Side-chain recognition between a minibinder and a bacterial sulfotransferase domain-containing protein

The target is a bacterial sulfotransferase domain-containing protein.

Target sequence: MIVWLASFPRSGNTFLRILLNRLYGVRSSVVYDVDGVAARLGQEFVGFENRPASYDEMRSSSAIHFVKTHRQRDSDVDAGDRAICLMRDGRDCLVSWARMQSETDPDLYETKLREMIDRTDPIGTGSWGANVLSWLMPEMPNRVVVHYGELVAIPKP

Starting binder sequence: MDIFEDPKEIISILQKLFNILQAVLDPGSPASKEFLRLLKAFQKELRKFIKDPNEENLKKFEKAKKKLKDFVKKNFFGE

Structure prediction before any mutation:
Amino acid sequence: MIVWLASFPRSGNTFLRILLNRLYGVRSSVVYDVDGVAARLGQEFVGFENRPASYDEMRSSSAIHFVKTHRQRDSDVDAGDRAICLMRDGRDCLVSWARMQSETDPDLYETKLREMIDRTDPIGTGSWGANVLSWLMPEMPNRVVVHYGELVAIPKP
Amino acid sequence: MDIFEDPKEIISILQKLFNILQAVLDPGSPASKEFLRLLKAFQKELRKFIKDPNEENLKKFEKAKKKLKDFVKKNFFGE
Repeated sequence: MIVWLASFPRSGNTFLRILLNRLYGVRSSVVYDVDGVAARLGQEFVGFENRPASYDEMRSSSAIHFVKTHRQRDSDVDAGDRAICLMRDGRDCLVSWARMQSETDPDLYETKLREMIDRTDPIGTGSWGANVLSWLMPEMPNRVVVHYGELVAIPKP
Repeated sequence: MDIFEDPKEIISILQKLFNILQAVLDPGSPASKEFLRLLKAFQKELRKFIKDPNEENLKKFEKAKKKLKDFVKKNFFGE
């Protein structure tokens, strides 16, 4: 069975993957050839695993496969698949992304923010709105929507 | 566990993860049923140990944790 970990970038996907790995020992793969987050933060910390088979083989498997994507929903996703769709305010996503891209040089922040706002769809991510609509508009009965604020909130004692 | 400083934060996030997984996993799947059962047992024994940190509760928690880890190795890595 496939469970997609689907979000626009900076919507809590890395946090969810770390939680699954560190709390439960559950690993996840990515739709990309390289897991850039695992390369930066450490494979054992994020819980990286290589995709063990094709999507159709993972889908028919008795095992549970978590697959991270920042792509818009495309033909790799079957209507019978399951998804955790992480949602965050698009302005917060773009600010977070620009801060990450300018971490080593804060003077680049406004340039990076403009690049992120003006970004076309080079790898299937799309705009924040296009990405979100691609996962929420089509019928997908086994989709769960998780809001970023709910995921990261720490209750007061 | 090493991600959080306060045990109450750990319990809160575990409950959120359980609720998400319960909603997304196939209720007809034996693997999903067993996973959710082991998650629930893991949380229960962790709450007991946090409330009353003694050696008996630690042993019970470590046993529940081991059962969960062993299940995950067999059913998430495609053995």

All structures and binding effects here are computed rather than measured, and may be mistaken.

The first variant, M1L+E9Q+I20F+N75L, is compared with the starting binder as the reference. Binder Met1 grazes target Leu23, Glu9 rests on target Ile154, Ile20 lies against target Ile84 and Val146, and Asn75 shares a backbone hydrogen bond with target Ile64. Predicted binding is much weaker, and no reliable bound arrangement emerges. Phenylalanine may crowd the Ile20 site, but no substitution can be singled out.

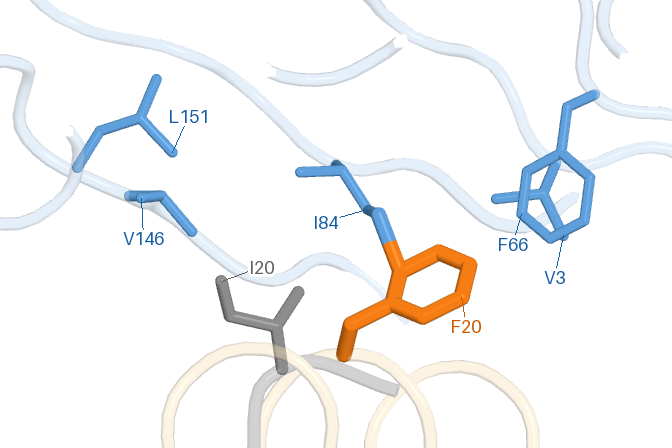
The site of I20F, near target Ile84 and Val146, with the old side chain gray, the new one orange and target residues blue. In every panel, a dashed line is a polar contact in that particular model; the discussion ignores those that don't recur across predictions.

L17Y replaces a leucine in the binder's first helix that touches target Leu19 and Tyr24. It is predicted to impair binding severely. The tyrosine additionally reaches target Leu16 and Leu151, while binder Ile13 loses target Leu19. A large ring with a polar hydroxyl probably fits this hydrophobic site poorly, however many neighbors it touches.

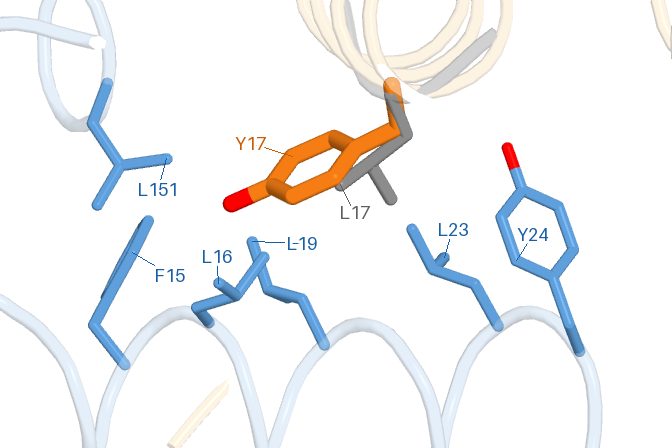
L17Y among target Leu16, Leu19, Tyr24 and Leu151.

In F4W+K16I+F18Y+L25T, binder Phe4 starts out against target Leu19, and Lys16 hydrogen-bonds to the backbone of target Glu150 and Ala153. Phe18 skims target Tyr24, while Leu25 contacts target Ile64 and makes a backbone hydrogen bond with target Arg82. The variant scores far below the reference and cannot be placed with confidence. Isoleucine lacks lysine's hydrogen-bonding amine, which is one possible cause.

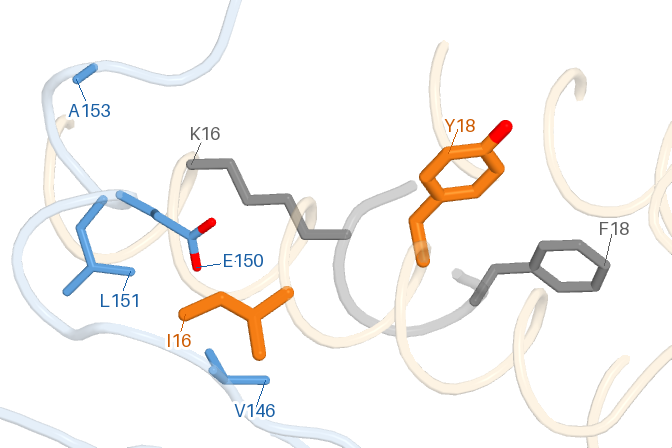
K16I and F18Y, with target Val146, Glu150, Leu151 and Ala153.

L21K changes a first-helix leucine nestled among target Leu20, Tyr24 and Phe66. Predicted binding weakens sharply, leaving no dependable model of the complex. Burying a charge among these side chains would cost it its hydration, the likely reason.

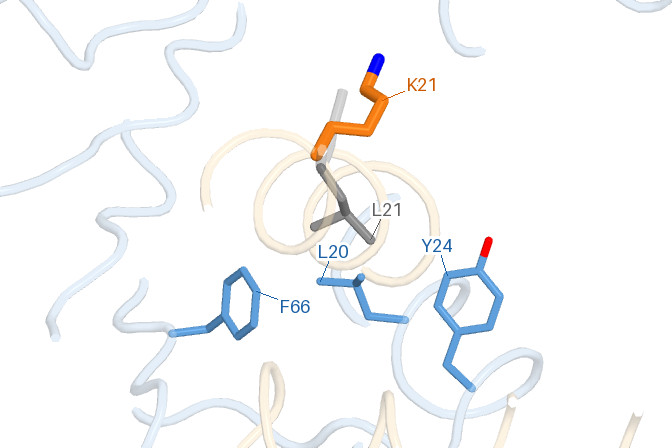
L21K laid onto the reference's pose, beside target Leu20, Tyr24 and Phe66.

F76Q removes a third-helix ring that contacts target Val26, Ile64 and Phe66. This substitution is predicted to improve binding, and the variant becomes the reference. Glutamine keeps target Val26 and adds Arg27, hydrogen-bonding to the latter's backbone, while binder Lys69 gains target Tyr24 and Gly25. An amide may suit the exposed backbone of this loop better than a ring does.

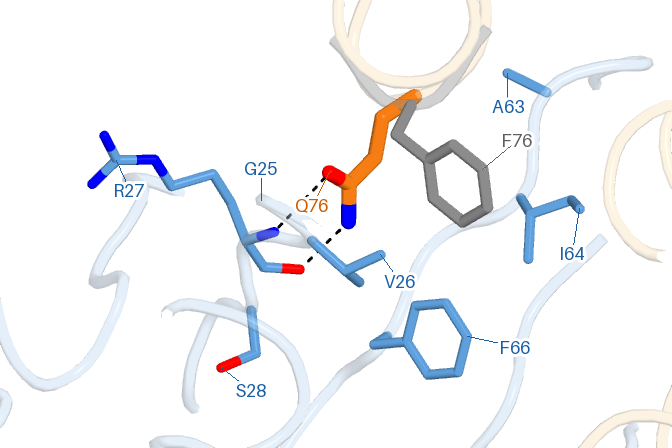
F76Q near target Val26, Arg27, Ile64 and Phe66.

K33Q alters a second-helix lysine with no persistent target contact. Predicted binding is essentially unchanged, and the reference stays. The glutamine also remains clear of the target, so the charge here seems unimportant.

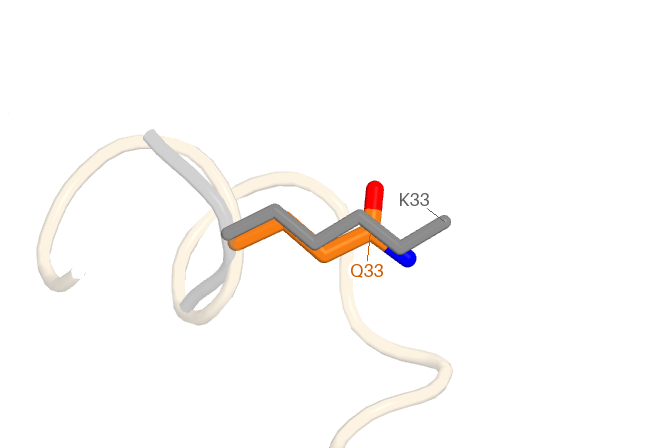
K33Q, with no target residue close enough to draw.

I13F enlarges a first-helix residue that leans on target Leu19. The variant scores level with the reference and is not adopted. The ring extends to target Phe15 and Val152, and binder Phe4 and Leu17 gain contacts, but binder Lys69 loses target Tyr24 and Gly25. Gains and losses may cancel.

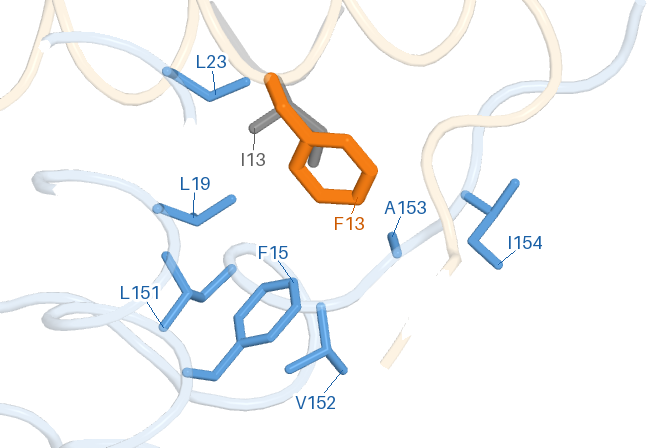
I13F with target Phe15, Leu19 and Val152.

L68A shortens a third-helix leucine that touches target Tyr24. Predicted binding is weaker. Alanine no longer reaches the target, and a new hydrogen bond from binder Gln76 to the backbone of target Ile64 apparently cannot make up for the lost hydrophobic cover on Tyr24.

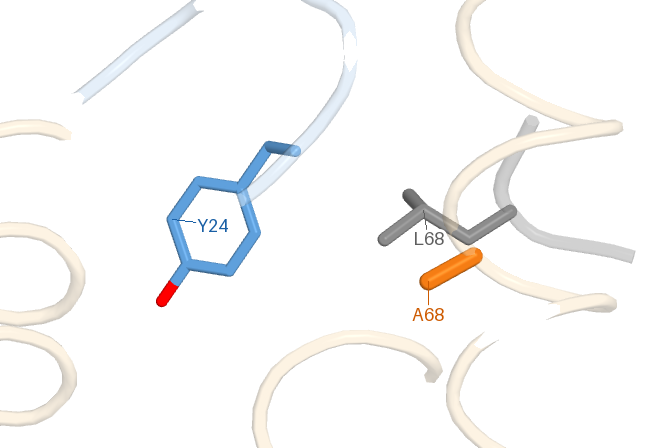
L68A beside target Tyr24.

K73R exchanges a third-helix lysine that makes no lasting target contact. It has no appreciable effect on predicted binding and is set aside. Arginine keeps the charge and likewise finds no partner, although binder Phe4 picks up target Leu23.

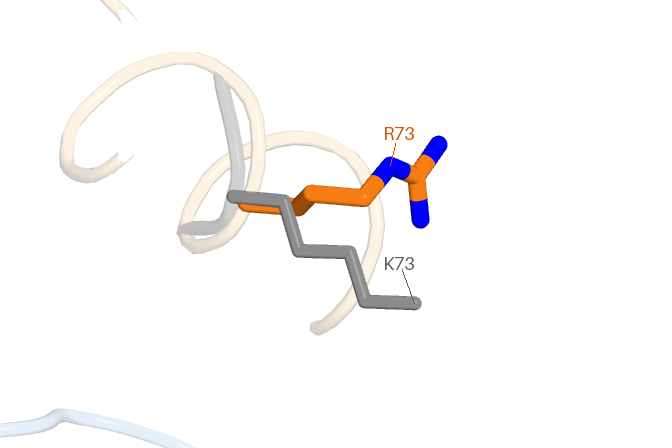
K73R, with no target residue within drawing range.

K67E reverses the charge of another third-helix lysine that stands clear of the target. The variant scores about the same as the reference, which is retained. Glutamate makes no stable contact either, which probably explains the tolerance.

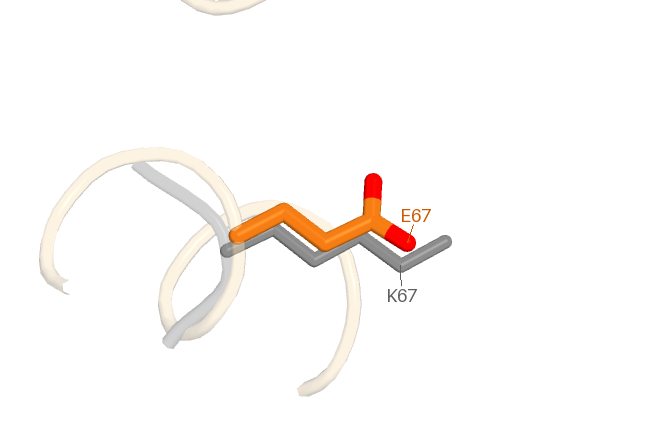
K67E, with no target residue near enough to show.

I13F+L14V+N75D+F77N touches both ends of the binder. Ile13 meets target Leu19, and Leu14 contacts target Leu23 and Tyr24, with a backbone hydrogen bond to the latter. Asn75 now only brushes target Ala63 and Ile64, while Phe77 lies on target Arg27 and Glu49. Predicted binding is stronger, and this variant becomes the reference. Phe13 spans target Phe15, Leu19 and Val152, and Val14 keeps target Leu23 and the hydrogen bond. Asp75 contacts target Ala63 and hydrogen-bonds to the Ile64 backbone, Asn77 has no steady partner, and binder Ile3 gains target Phe45. Since I13F alone was neutral, the gain probably needs at least one of the other substitutions.

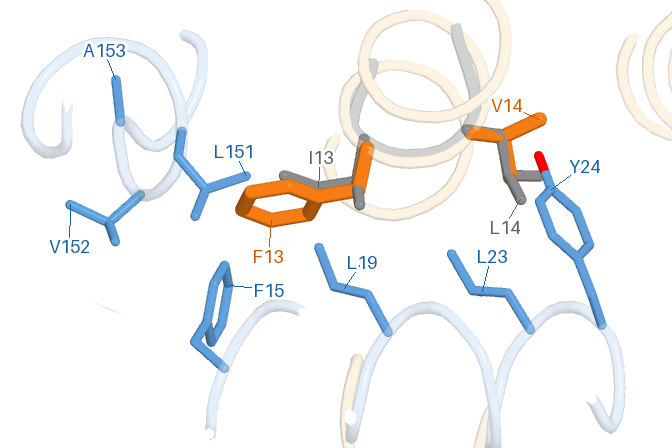
I13F and L14V, with target Phe15, Leu19, Leu23, Tyr24 and Val152.

D2K+F13H+L39A replaces binder Asp2, salt-bridged to target Arg22, Phe13, set against target Phe15, Leu19 and Val152, and Leu39, which touches target Tyr24. Predicted binding hardly moves, so the reference stands. The salt bridge disappears, but His13 and Ala39 keep their predecessors' partners, and the binder's N-terminus shifts toward target Phe15 and Ile18. The bridge appears dispensable, unless other changes mask its loss.

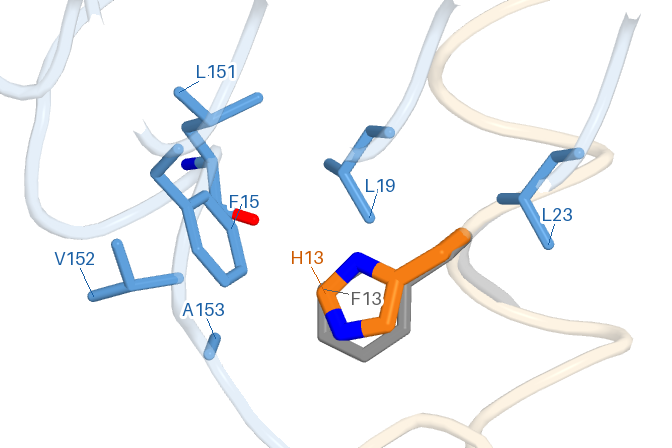
F13H with target Phe15, Leu19 and Val152.

K8R+F18M+L21Q+L25E changes binder Lys8 and Phe18, which graze target Pro155 and Tyr24 respectively. It also replaces Leu21, among target Leu20, Tyr24 and Phe66, and Leu25, beside target Ile64 and Arg82. The combination is predicted to impair binding greatly and yields no trustworthy placement. Polar groups in place of both leucines are a plausible cause, consistent with L21K.

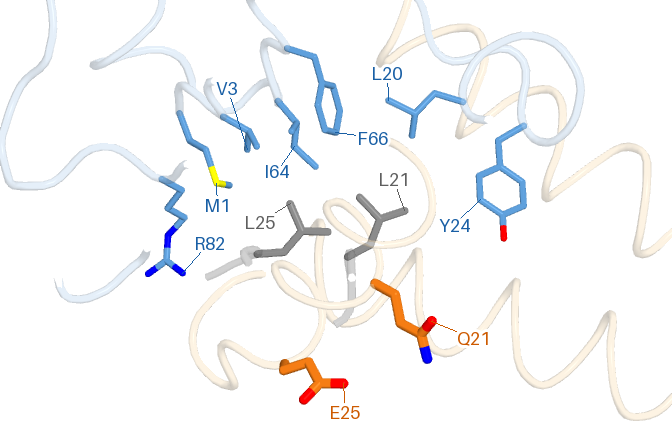
L21Q and L25E laid onto the reference's pose, near target Leu20, Tyr24, Ile64, Phe66 and Arg82.

In M1Q+K8Y+S29N+S32W, binder Met1 initially contacts target Leu23. The others touch only lightly: Lys8 at target Pro155, Ser29 at target Met1, and Ser32 at target Met1 and Ile64. The variant scores below the reference. Gln1 and Tyr8 make no sustained contact, Asn29 remains marginal, and Trp32 presses on target Met1 and Ile64. Binder Leu25 loses target Ile64 and its hydrogen bond with target Arg82, suggesting that the bulky indole displaces it.

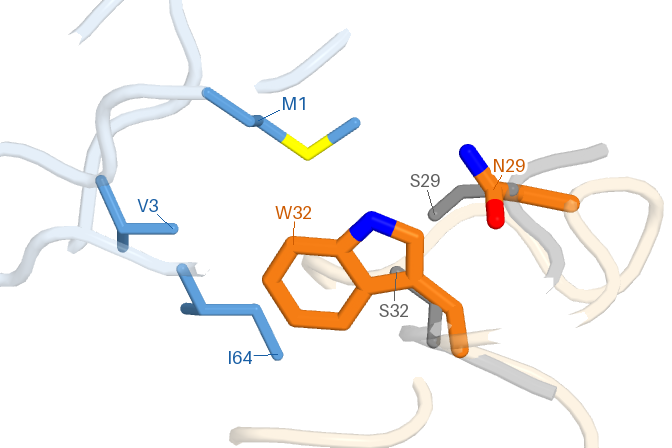
S32W and S29N near target Met1, Val3 and Ile64.

E9L+F35L+L39A replaces binder Glu9, on target Ile154, and two second-helix residues: Phe35, on target Val26 and Ile64, and Leu39, on target Tyr24. Predicted binding strengthens, making this the reference. Leu9 settles on target Pro155, Leu35 only skims target Tyr24 and Ile64, and Ala39 retains target Tyr24. Binder Phe4 gains target Ile18 and Arg22, while binder Phe42 loses Tyr24. Leucine may suit the nonpolar proline, and a slimmer second helix may seat more easily, but these contributions cannot be separated.

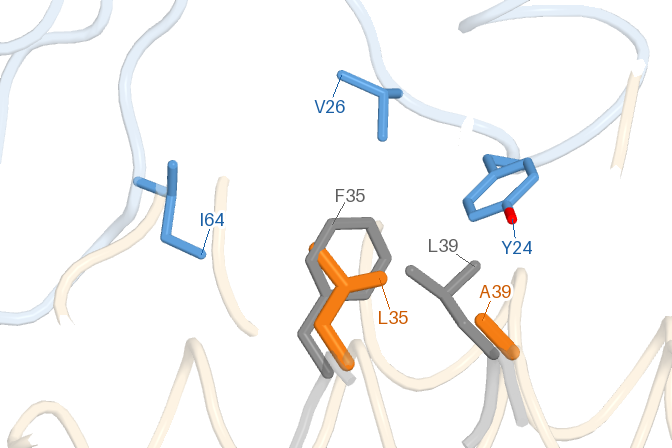
F35L and L39A with target Tyr24, Val26 and Ile64.

F4I+L9N+L17E+F42W alters binder Phe4, now surrounded by target Ile18, Leu19, Arg22, Leu23 and Phe45, and Leu9, on target Pro155. It also changes Leu17, among target Leu19, Leu20, Leu23 and Tyr24, and Phe42, which brushes target Leu23. The variant scores far below the reference. Ile4 disengages, Asn9 hardly reaches the target, and Glu17 keeps only target Leu19 and Tyr24, though Trp42 contacts target Leu23 and Tyr24. Lost hydrophobic contact and a carboxylate in a nonpolar site probably both contribute.

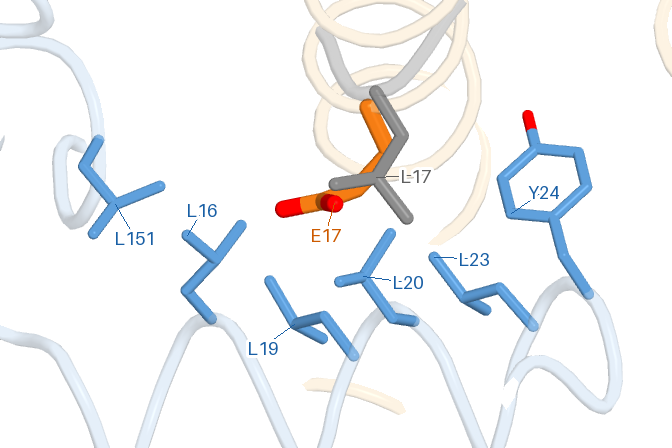
L17E among target Leu19, Leu20, Leu23 and Tyr24.

K16E+L17F+D26E+K69N changes binder Leu17 in that same site, along with three charged residues. Lys16 hydrogen-bonds to the backbone of target Glu150, Leu151 and Ala153, and Asp26 forms a salt bridge with target Arg82. Lys69 contacts target Tyr24 and Gly25 and hydrogen-bonds to the Arg22 backbone. Predicted binding is far weaker. Glu16 and Asn69 lose those hydrogen bonds, and Glu26 trades its salt bridge for a backbone hydrogen bond with target Asn142. Phe17 adds target Leu16, but binder Val14 loses target Tyr24. Both the missing polar anchors and crowding by the ring could be responsible.

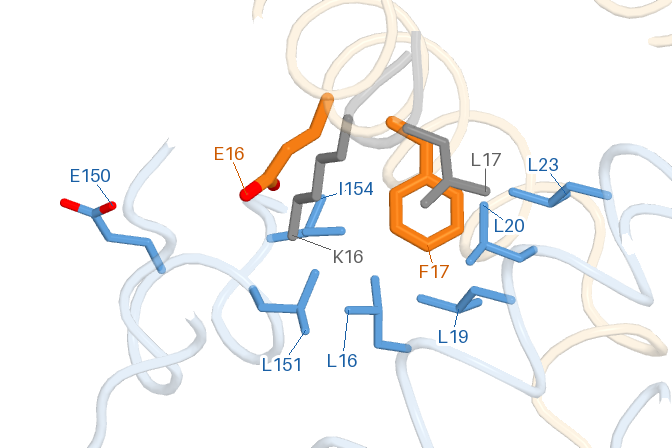
L17F and K16E, with target Leu16, Leu19, Leu23, Glu150 and Leu151.

The best design overall carries E9L+I13F+L14V+F35L+L39A+N75D+F76Q+F77N. It has a confidently modelled interface and is predicted to bind far more strongly than the starting binder.

Final binder sequence: MDIFEDPKLIISFVQKLFNILQAVLDPGSPASKELLRLAKAFQKELRKFIKDPNEENLKKFEKAKKKLKDFVKKDQNGE

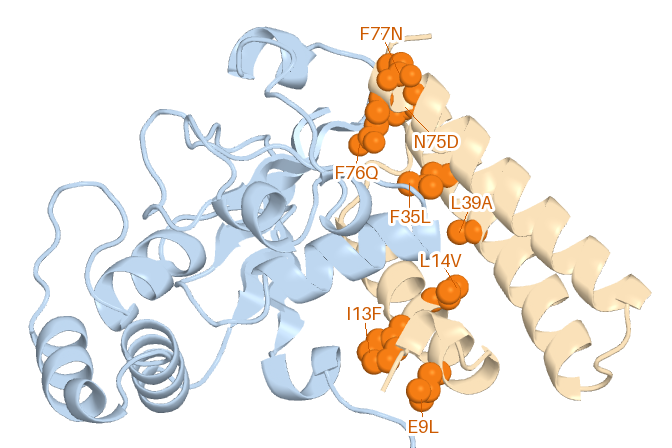
The final complex, with the target pale blue, the binder pale orange and side chains that differ from the start as orange spheres.

The predictions favor a closely fitted hydrophobic core around target Leu19, Leu20, Leu23, Tyr24 and Phe66, with leucines at binder positions 17, 21 and 68. Single substitutions argue against tyrosine at 17, lysine at 21 and alanine at 68. Binder Phe4, Ile20, Val24 and Leu25 extend this nonpolar surface, although none is tested alone.

Around the core, the favored design places binder Lys16 at the backbone of target Glu150, Leu151 and Ala153, Asp26 at target Arg82, and Lys69 at the backbone of target Arg22, pairings supported only by combined variants. Near target Arg27, glutamine is preferred to phenylalanine at binder position 76. Position 13 accepts isoleucine or a ring, and positions 33, 67 and 73 tolerate the polar exchanges tried. The predictions chiefly discourage charge in the core and added bulk that gains contacts at its neighbors' expense.